User: The target is a four helix bundle protein from Cyclobacteriaceae.

Target sequence: MEKHDSFEDLVCWQKAYELKTDIKRIVLDKLPKPERFELYSQIQSASRSATANIAEGWGRFHYLDSRKFYYNSRGSLAEIIDHLIEARDCGYISLEEFDCLKSQTLSAIRVLNGYIKYVKKKADSGEKGY

Starting nanobody, numbered sequentially along the chain: DVQLQASGGGSVQAGGSLRLSCVASQNISDFVTEGWYRQVPGSQRERVALIDDDGTELAGSVEGRFTISRDNAKNSIYLQMNNLKPEDSAVYYCRALYVFTYWGQGTQVTVSS

Co-folded model of the target and the binder:
């Protein structure tokens, strides 16, 4: 199969990965030291959970087993928005940076929802995995 | 799987126009994002235009000259290229984001000065 050998080929994973990378560069690298074990840790954890849950769901072979992980990833993406609101309110990122990252996060959620629909369609058609 | 067929390239004089078409094998309403990229030999593909449900985005070098659109009834994505310049010469590829990334075959655009 040409480009379906890994979760890395999933657009939803790619978008979550890009978001994680951008959050590190735009937000995490700017946070002051007192936030290291607070907001920094919270955003980093949510960002990593978003990509990891997609990878784990993909690794579960059966479409029915995988769905809970995709929902967990969507929950982590929503959590990122809440943390971005905190970063904006504390003045760690500009309004422009916040608006851009929030939009990117919502886009990642839409892409993930599309994949969840795809997985459900495959399960409903009688396919067991992939 | 999704298949994309790009067409509409050709040779034109500087200042001329071309319209590229990309026909998809399924309803394009299912796609997350569609777009056009171009590549000069020895270089990476560069983004030219994107379209999704929220709107369009054009590369700065083509803004004001190119327009991206889609026609869901024809499963087609279009790139209208006006006021073409020699630096627009490249192979143009359509791309669709869905579950995976899908690329069409290239169509050559050559602009003579």
């Amino acid at each position: 199969m040409e480009k379906h050998d890994s979760f890395e080929d999933l657009v939803c994973w790619q978008k979550a990965y890009e978001l994680k990378t951008d959050i590190k560069r735009i937000v995490l690298d700017k946070l002051p030291k007192p936030e290291r074990f607070e907001l920094y840790s919270q955003i980093q954890s949510a960002s990593r959970s978003a990509t990891a849950n997609i990878a784990e769901g993909w690794g579960r072979f059966h479409y029915l087993d995988s769905r809970k992980f995709y929902y967990n990833s969507r929950g982590s993406l929503a959590e990122i928005i809440d943390h971005l609101i905190e970063a904006r309110d504390c003045g760690y990122i500009s309004l422009e940076e916040f608006d851009c990252l929030k939009s990117q996060t919502l886009s990642a959620i839409r892409v993930l929802n599309g994949y969840i629909k795809y997985v459900k369609k495959k399960a409903d058609s009688g396919e067991k995995g992939y | 799987d999704v298949q994309l067929q790009a067409s509409g390239g050709g040779s034109v004089q500087a200042g001329g126009s071309l319209r590229l078409s990309c026909v998809a094998s399924q309803n394009i309403s299912d796609f997350v994002t569609e777009g056009w990229y171009r590549q000069v030999p020895g270089s990476q593909r560069e983004r030219v235009a994107l379209i999704d449900d929220d709107g369009t985005e054009l590369a700065g070098s083509v803004e004001g000259r190119f327009t991206i659109s889609r026609d869901n009834a024809k499963n087609s994505i279009y790139l209208q290229m006006n006021n073409l310049k020699p630096e627009d010469s490249a192979v143009y590829y359509c791309r669709a984001l869905y579950v995976f990334t899908y690329w069409g075959q290239g169509t050559q655009v050559t602009v003579s000065s």

Model: All structures and binding effects here are computed, and none of these binders has been made or measured.

User: The first trial makes L58Y and F100S in the binder. Where does the variant land relative to the starting design?

Model: Far below it in the predictions. Binder Leu58, in CDR2, has no lasting target contact, while Phe100, in CDR3, rests against the target's His4, Asp9 and Leu10. The variant has no reliable binding pose. Losing the ring is a plausible cause, though the replacements come together. The starting design stays as the reference.

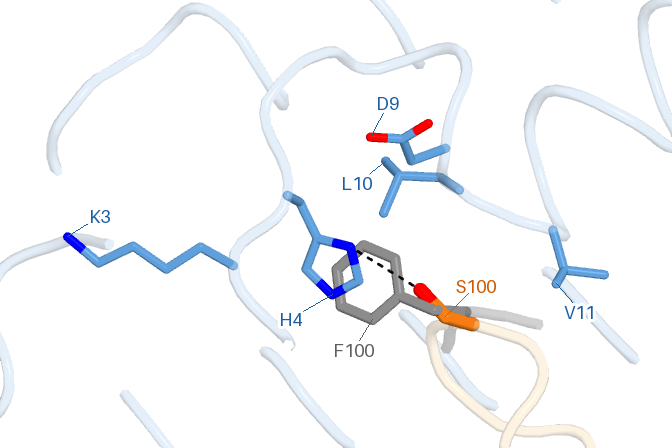
F100S near target His4, Asp9 and Leu10, with the old side chain gray, the new one orange and target residues blue. The close-ups each come from a single predicted structure, whose polar contacts are dashed; the description keeps to bonds found in a majority of the models.

User: What happens to affinity when Y98T and V99I are introduced?

Model: Predicted affinity falls sharply. In CDR3, Tyr98 grazes target Val11 and Tyr118, while Val99 forms a backbone-to-backbone hydrogen bond with Val11 and nestles against target Tyr115 and Tyr118. The variant cannot be placed with confidence, and neither replacement can be singled out.

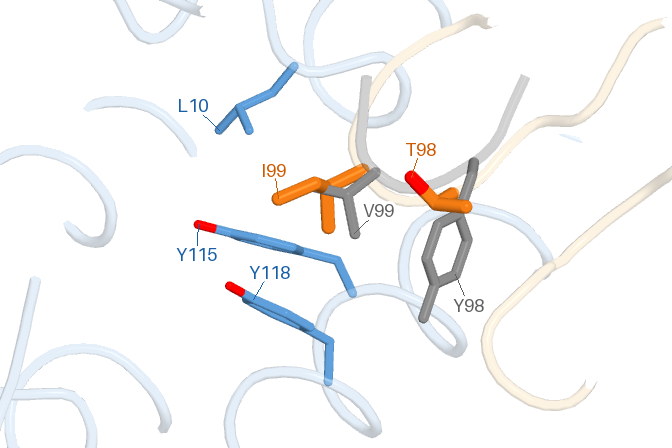
V99I and Y98T near target Leu10, Tyr115 and Tyr118.

User: How does L97Y change binding?

Model: It is predicted to erode binding severely. Leu97, in CDR3, only brushes target Val11 and Lys15, yet with tyrosine there no dependable pose emerges. The bulky ring may not fit this spot.

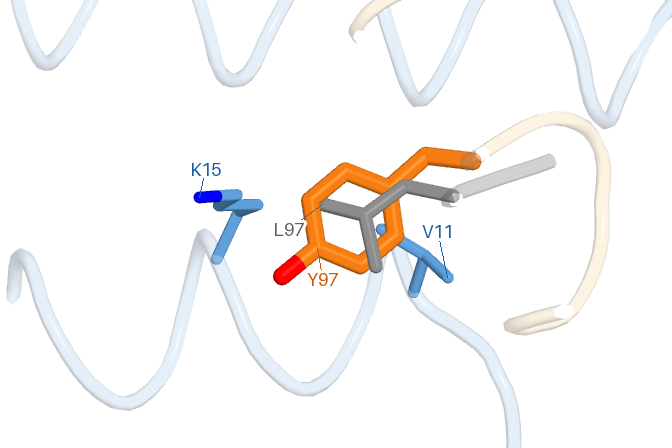
L97Y near target Val11 and Lys15.

User: What does L97E do to binding?

Model: It enhances modelled binding. Where leucine made glancing contact, Glu97 lies against target Val11 and forms a salt bridge with target Lys15. Glutamate seems to suit both neighbors, offering a short carbon stem to the valine and a negative tip to the lysine. This variant becomes the reference.

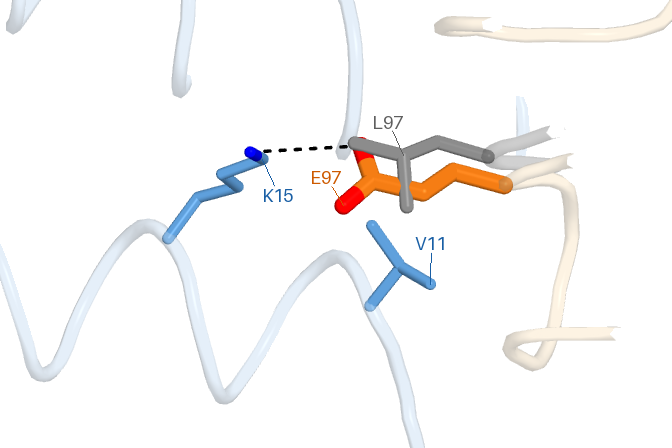
L97E near target Val11 and Lys15.

User: Where does a variant with Y98I and Y102E land?

Model: Below the reference, as computed. Binder Tyr98 leans on target Tyr118 in the reference, whereas Ile98 only skims target Val11 and Val111. Binder position 102, previously without a stable contact, gains a salt bridge to target Lys3, and the pose shifts. The new charge pair may not make up for the lost aromatic packing.

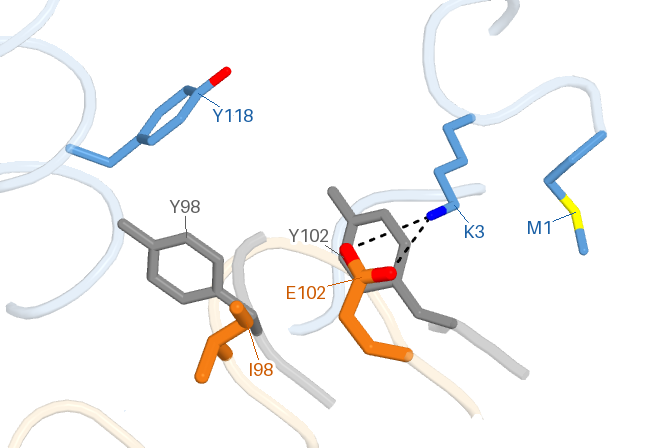
Y98I and Y102E near target Met1, Lys3 and Tyr118.

User: What happens to affinity with T101P and Y102R?

Model: Expected affinity drops steeply, and no convincing pose remains. Binder Thr101 has only slight contact with target Val11 and Gln14, and Tyr102 has nothing consistent, so lost contacts explain little. Proline restricts the backbone and could distort CDR3, but its effect is not separated from the arginine's.

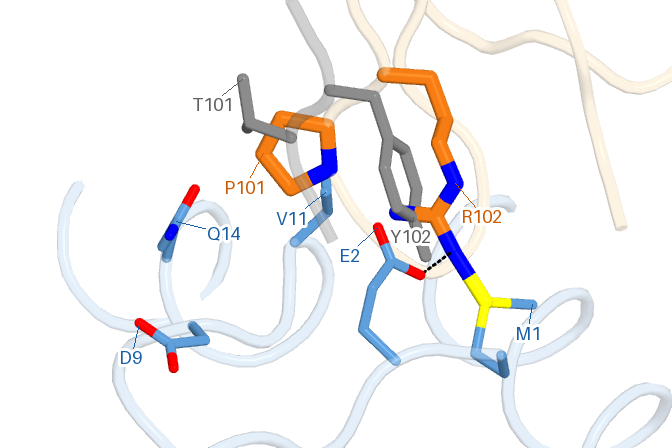
T101P and Y102R near target Met1, Glu2, Asp9, Val11 and Gln14.

User: How do S29D, L58Y and F100A together change binding?

Model: They weaken predicted binding greatly. Binder positions 29, in CDR1, and 58 do not engage the target before or after. At 100, the ring's packing against target His4, Asp9 and Leu10 shrinks to alanine's faint touch on Asp9 and Val11, making that replacement the likeliest cause.

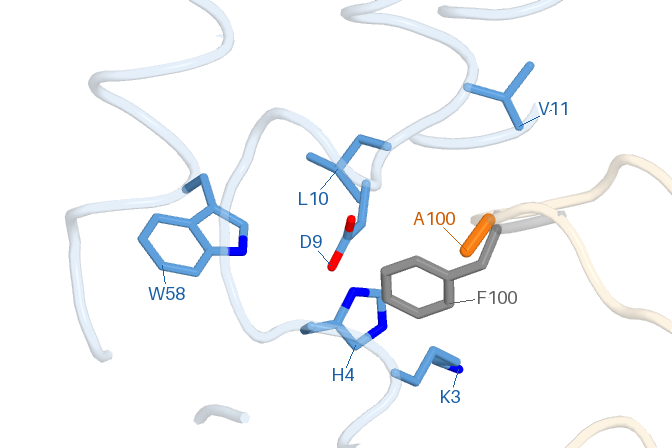
F100A near target His4, Asp9, Leu10 and Val11.

User: What do E97Q, Y98Q and F100N do to binding?

Model: They badly impair it in the model, leaving no trustworthy pose. The binder gives up the charge that pairs with target Lys15, the ring against Tyr118, and the ring against His4, Asp9 and Leu10. Neutral amides are poor substitutes for either kind of group, though each replacement's share is unknown.

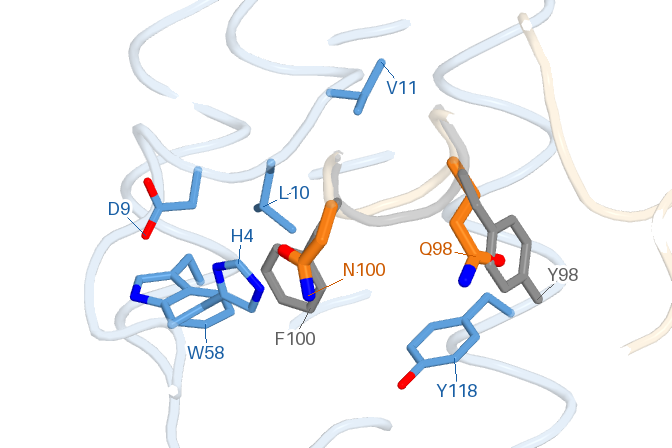
F100N and Y98Q, laid onto the reference pose, near target His4, Asp9, Leu10 and Tyr118.

User: Where does F100A land by itself?

Model: Far below the reference in predicted binding, with no settled pose. This isolates binder position 100: a methyl group apparently offers too little surface to replace the ring against target His4, Asp9 and Leu10, even with Glu97 in place.

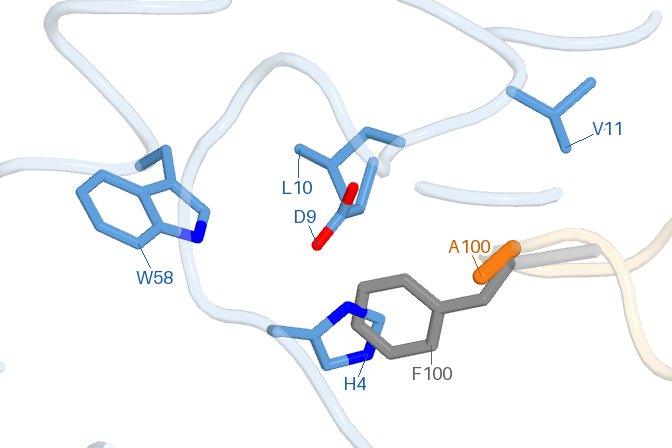
F100A near target His4, Asp9, Leu10 and Trp58.

User: What happens to affinity with V32L and F100N?

Model: Computed affinity falls a long way, and the pose becomes uncertain. Val32, in CDR1, sits against target Val111, and leucine adds length there, while asparagine puts a small polar group in place of binder Phe100. Given the alanine result, the second change could be enough, so this says little about Leu32.

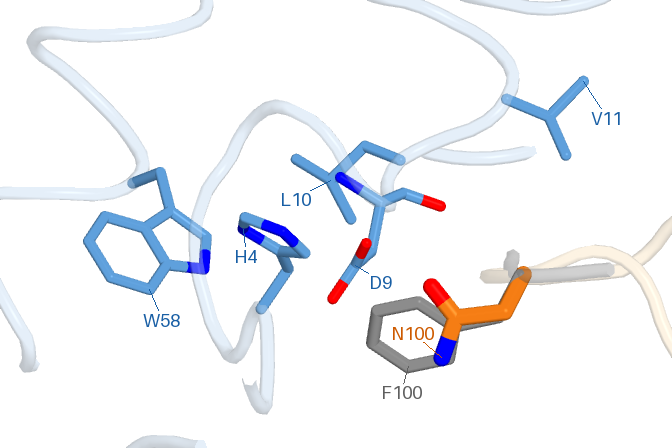
F100N near target His4, Asp9, Leu10 and Val11.

User: How do D54E and T101Q change binding?

Model: They are predicted to erode it. Asp54, in CDR2, forms a salt bridge with target Arg110, which the longer glutamate does not keep despite having the same charge. Binder Gln101 turns threonine's light contact into a hydrogen bond with target Gln14. The contacts alone do not reveal which replacement is responsible.

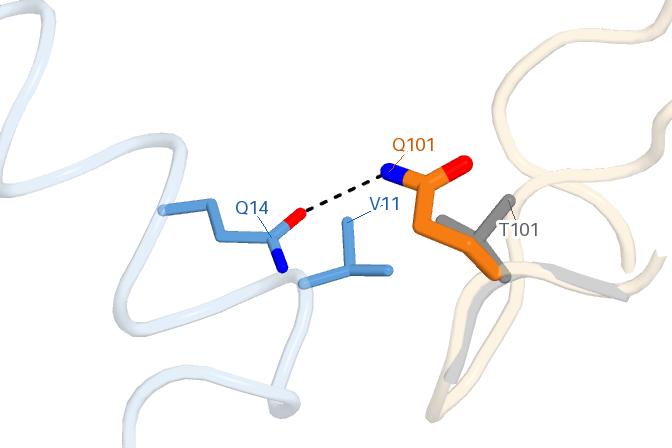
T101Q near target Val11 and Gln14.

User: What does F100S do alone?

Model: It heavily impairs modelled binding. With serine replacing the ring against target His4, Asp9 and Leu10, no reliable pose is found. Like alanine, it suggests that binder position 100 needs a substantial hydrophobic side chain.

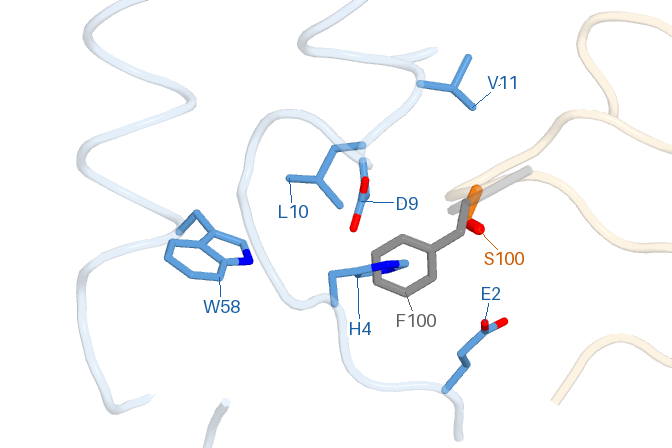
F100S near target Glu2, His4, Asp9 and Leu10.

User: Where does a variant with D54S and V99I land?

Model: Above the reference in the predictions, so it takes over that role. Binder Ser54 loses the salt bridge to target Arg110, which is evidently dispensable here. Binder Ile99 keeps the backbone hydrogen bond to target Val11 and the packing against Tyr115 and Tyr118. Its extra carbon may fill that space better, although neither replacement is isolated. This also casts suspicion on Y98T in the earlier pairing with V99I.

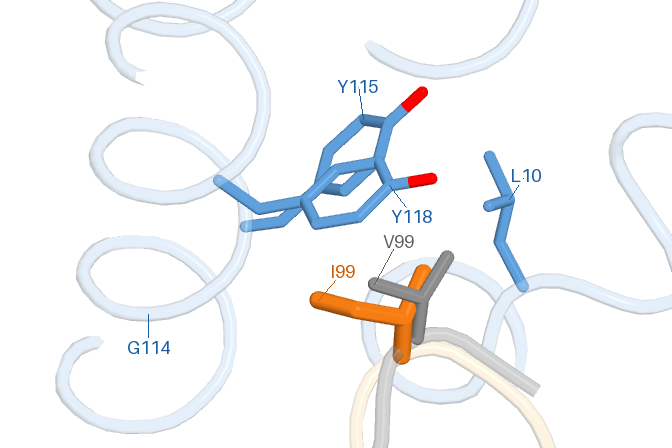
V99I near target Leu10, Gly114, Tyr115 and Tyr118.

User: What happens to affinity with D53Y, S54R and F100I?

Model: Predicted affinity rises, and all three enter the reference. In CDR2, Asp53 only grazes target Arg110, whereas Tyr53 lies along the helix at target Ser103, Gln104 and Ser107. Binder Arg54, like serine, finds no regular partner. Binder Ile100 meets target Lys3 and Asp9 instead of His4, Asp9 and Leu10, and binder Val32 gains contact with target Val11. The broader CDR2 surface may drive the gain, but the credit cannot be divided. Position 100 need not be aromatic in this setting.

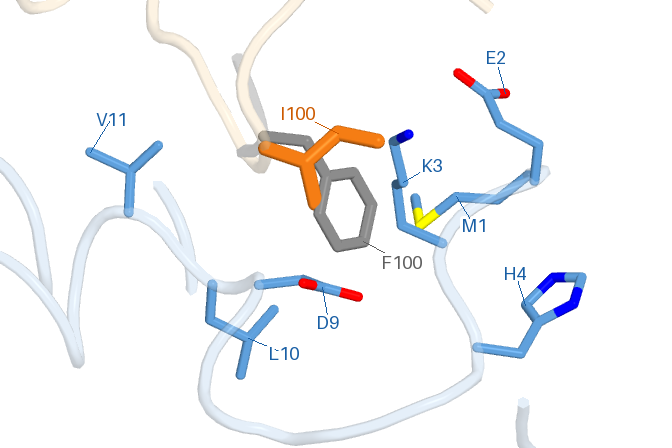
F100I near target Lys3, His4, Asp9 and Leu10.

User: How do T33L and I100M change binding?

Model: They greatly reduce computed binding. In CDR1, Leu33 loses threonine's faint contact with target Lys15, and binder Met100 touches target Glu2 and Asp9 rather than Lys3 and Asp9. Elsewhere, binder Val32 loses target Val11, and binder Tyr53 trades target Ser103 and Gln104 for Arg110. Either the larger leucine or the more flexible methionine could be unsettling the fit.

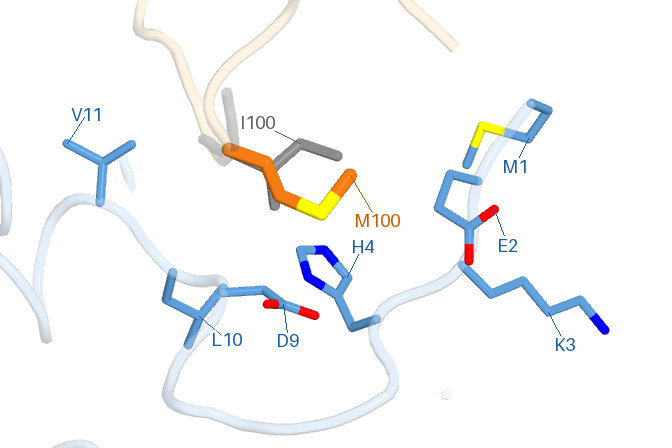
I100M near target Glu2, Lys3 and Asp9.

User: What do Y53F and I99L do to binding?

Model: They impair it, according to the model. Binder Phe53 still covers target Ser103, Gln104 and Ser107, and Leu99 keeps the bond to target Val11 and the contacts with Tyr115 and Tyr118. Binder Ile100 even adds target Met1. The contacts do not explain the decline; the missing hydroxyl or the altered branching might matter.

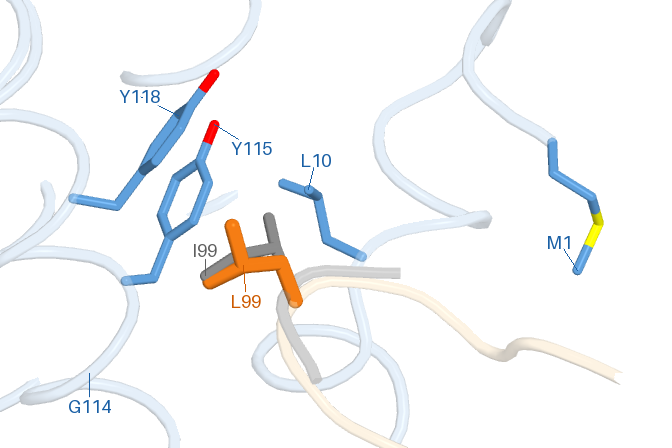
I99L near target Leu10, Gly114, Tyr115 and Tyr118.

User: Where does T33S land?

Model: Above the reference in predicted binding, and it is carried forward. Binder Thr33 brushes target Lys15, while Ser33 has no persistent contact, so no new interaction accounts for the gain. A smaller side chain may let nearby residues settle better, which would also fit the result with leucine.

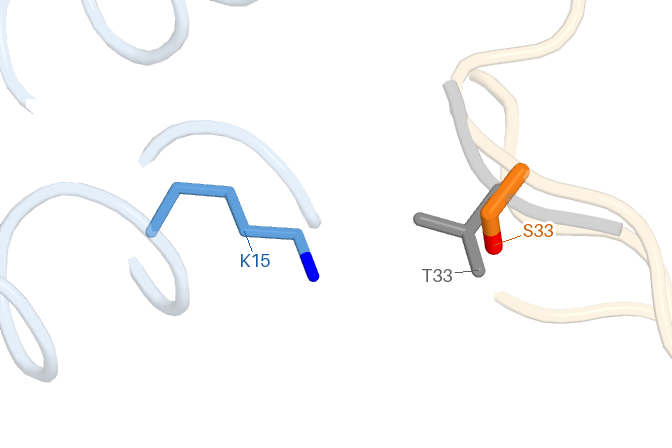
T33S near target Lys15.

User: What happens to affinity with Y53W and Y98I?

Model: Expected affinity falls sharply. Binder Trp53 covers the same target Ser103, Gln104 and Ser107 as tyrosine. Binder Tyr98 lightly touches target Val11 and Tyr118 in this reference, and Ile98 retains only the touch on Val11. These small differences hardly explain so large a drop. Tryptophan may fit less well, or Tyr98 may help shape CDR3.

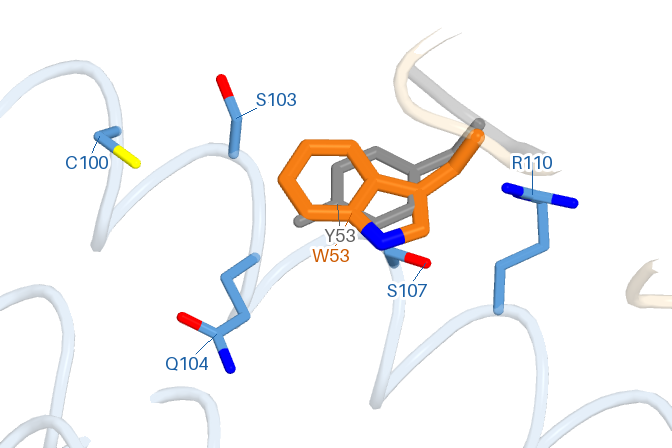
Y53W near target Ser103, Gln104, Ser107 and Arg110.

User: Which design is best overall?

Model: The reference reached with T33S. Relative to the start it carries T33S, D53Y, D54R, L97E, V99I and F100I, and it is predicted to bind far better, with a confidently modelled interface.

Final sequence: DVQLQASGGGSVQAGGSLRLSCVASQNISDFVSEGWYRQVPGSQRERVALIDYRGTELAGSVEGRFTISRDNAKNSIYLQMNNLKPEDSAVYYCRAEYIITYWGQGTQVTVSS

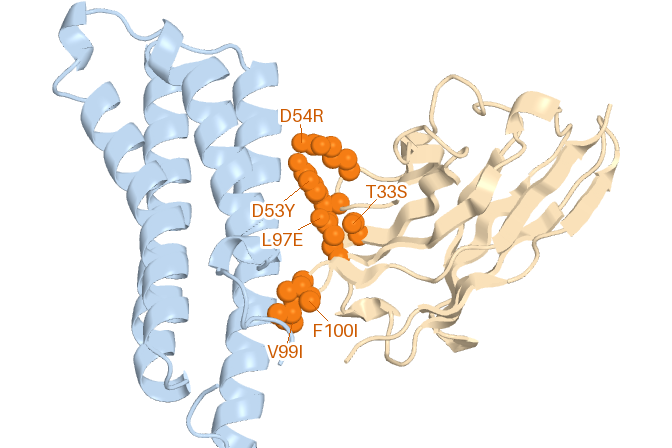
The whole final complex, with the target pale blue, the binder pale orange and side chains that differ from the start as orange spheres.

User: What does this target want from a binder?

Model: The predictions favor an interface centered on CDR3: glutamate at 97 against target Val11 and Lys15, isoleucine at 99 against target Tyr115 and Tyr118 with its backbone bonded to Val11, and a sizeable hydrophobic residue at 100, here isoleucine, against target Asp9. Binder Val32 adds packing against target Val11 and Val111, and binder Tyr53 covers target Ser103, Gln104 and Ser107. Serine is preferred to threonine at binder position 33, and a salt bridge from 54 is optional.

The clearest things to avoid in the binder are tyrosine at 97 and alanine or serine at 100. Every variant that replaces Tyr98 or Tyr53, or puts asparagine or methionine at 100, also fares worse in the predictions, but always alongside other replacements, so those warnings are less certain.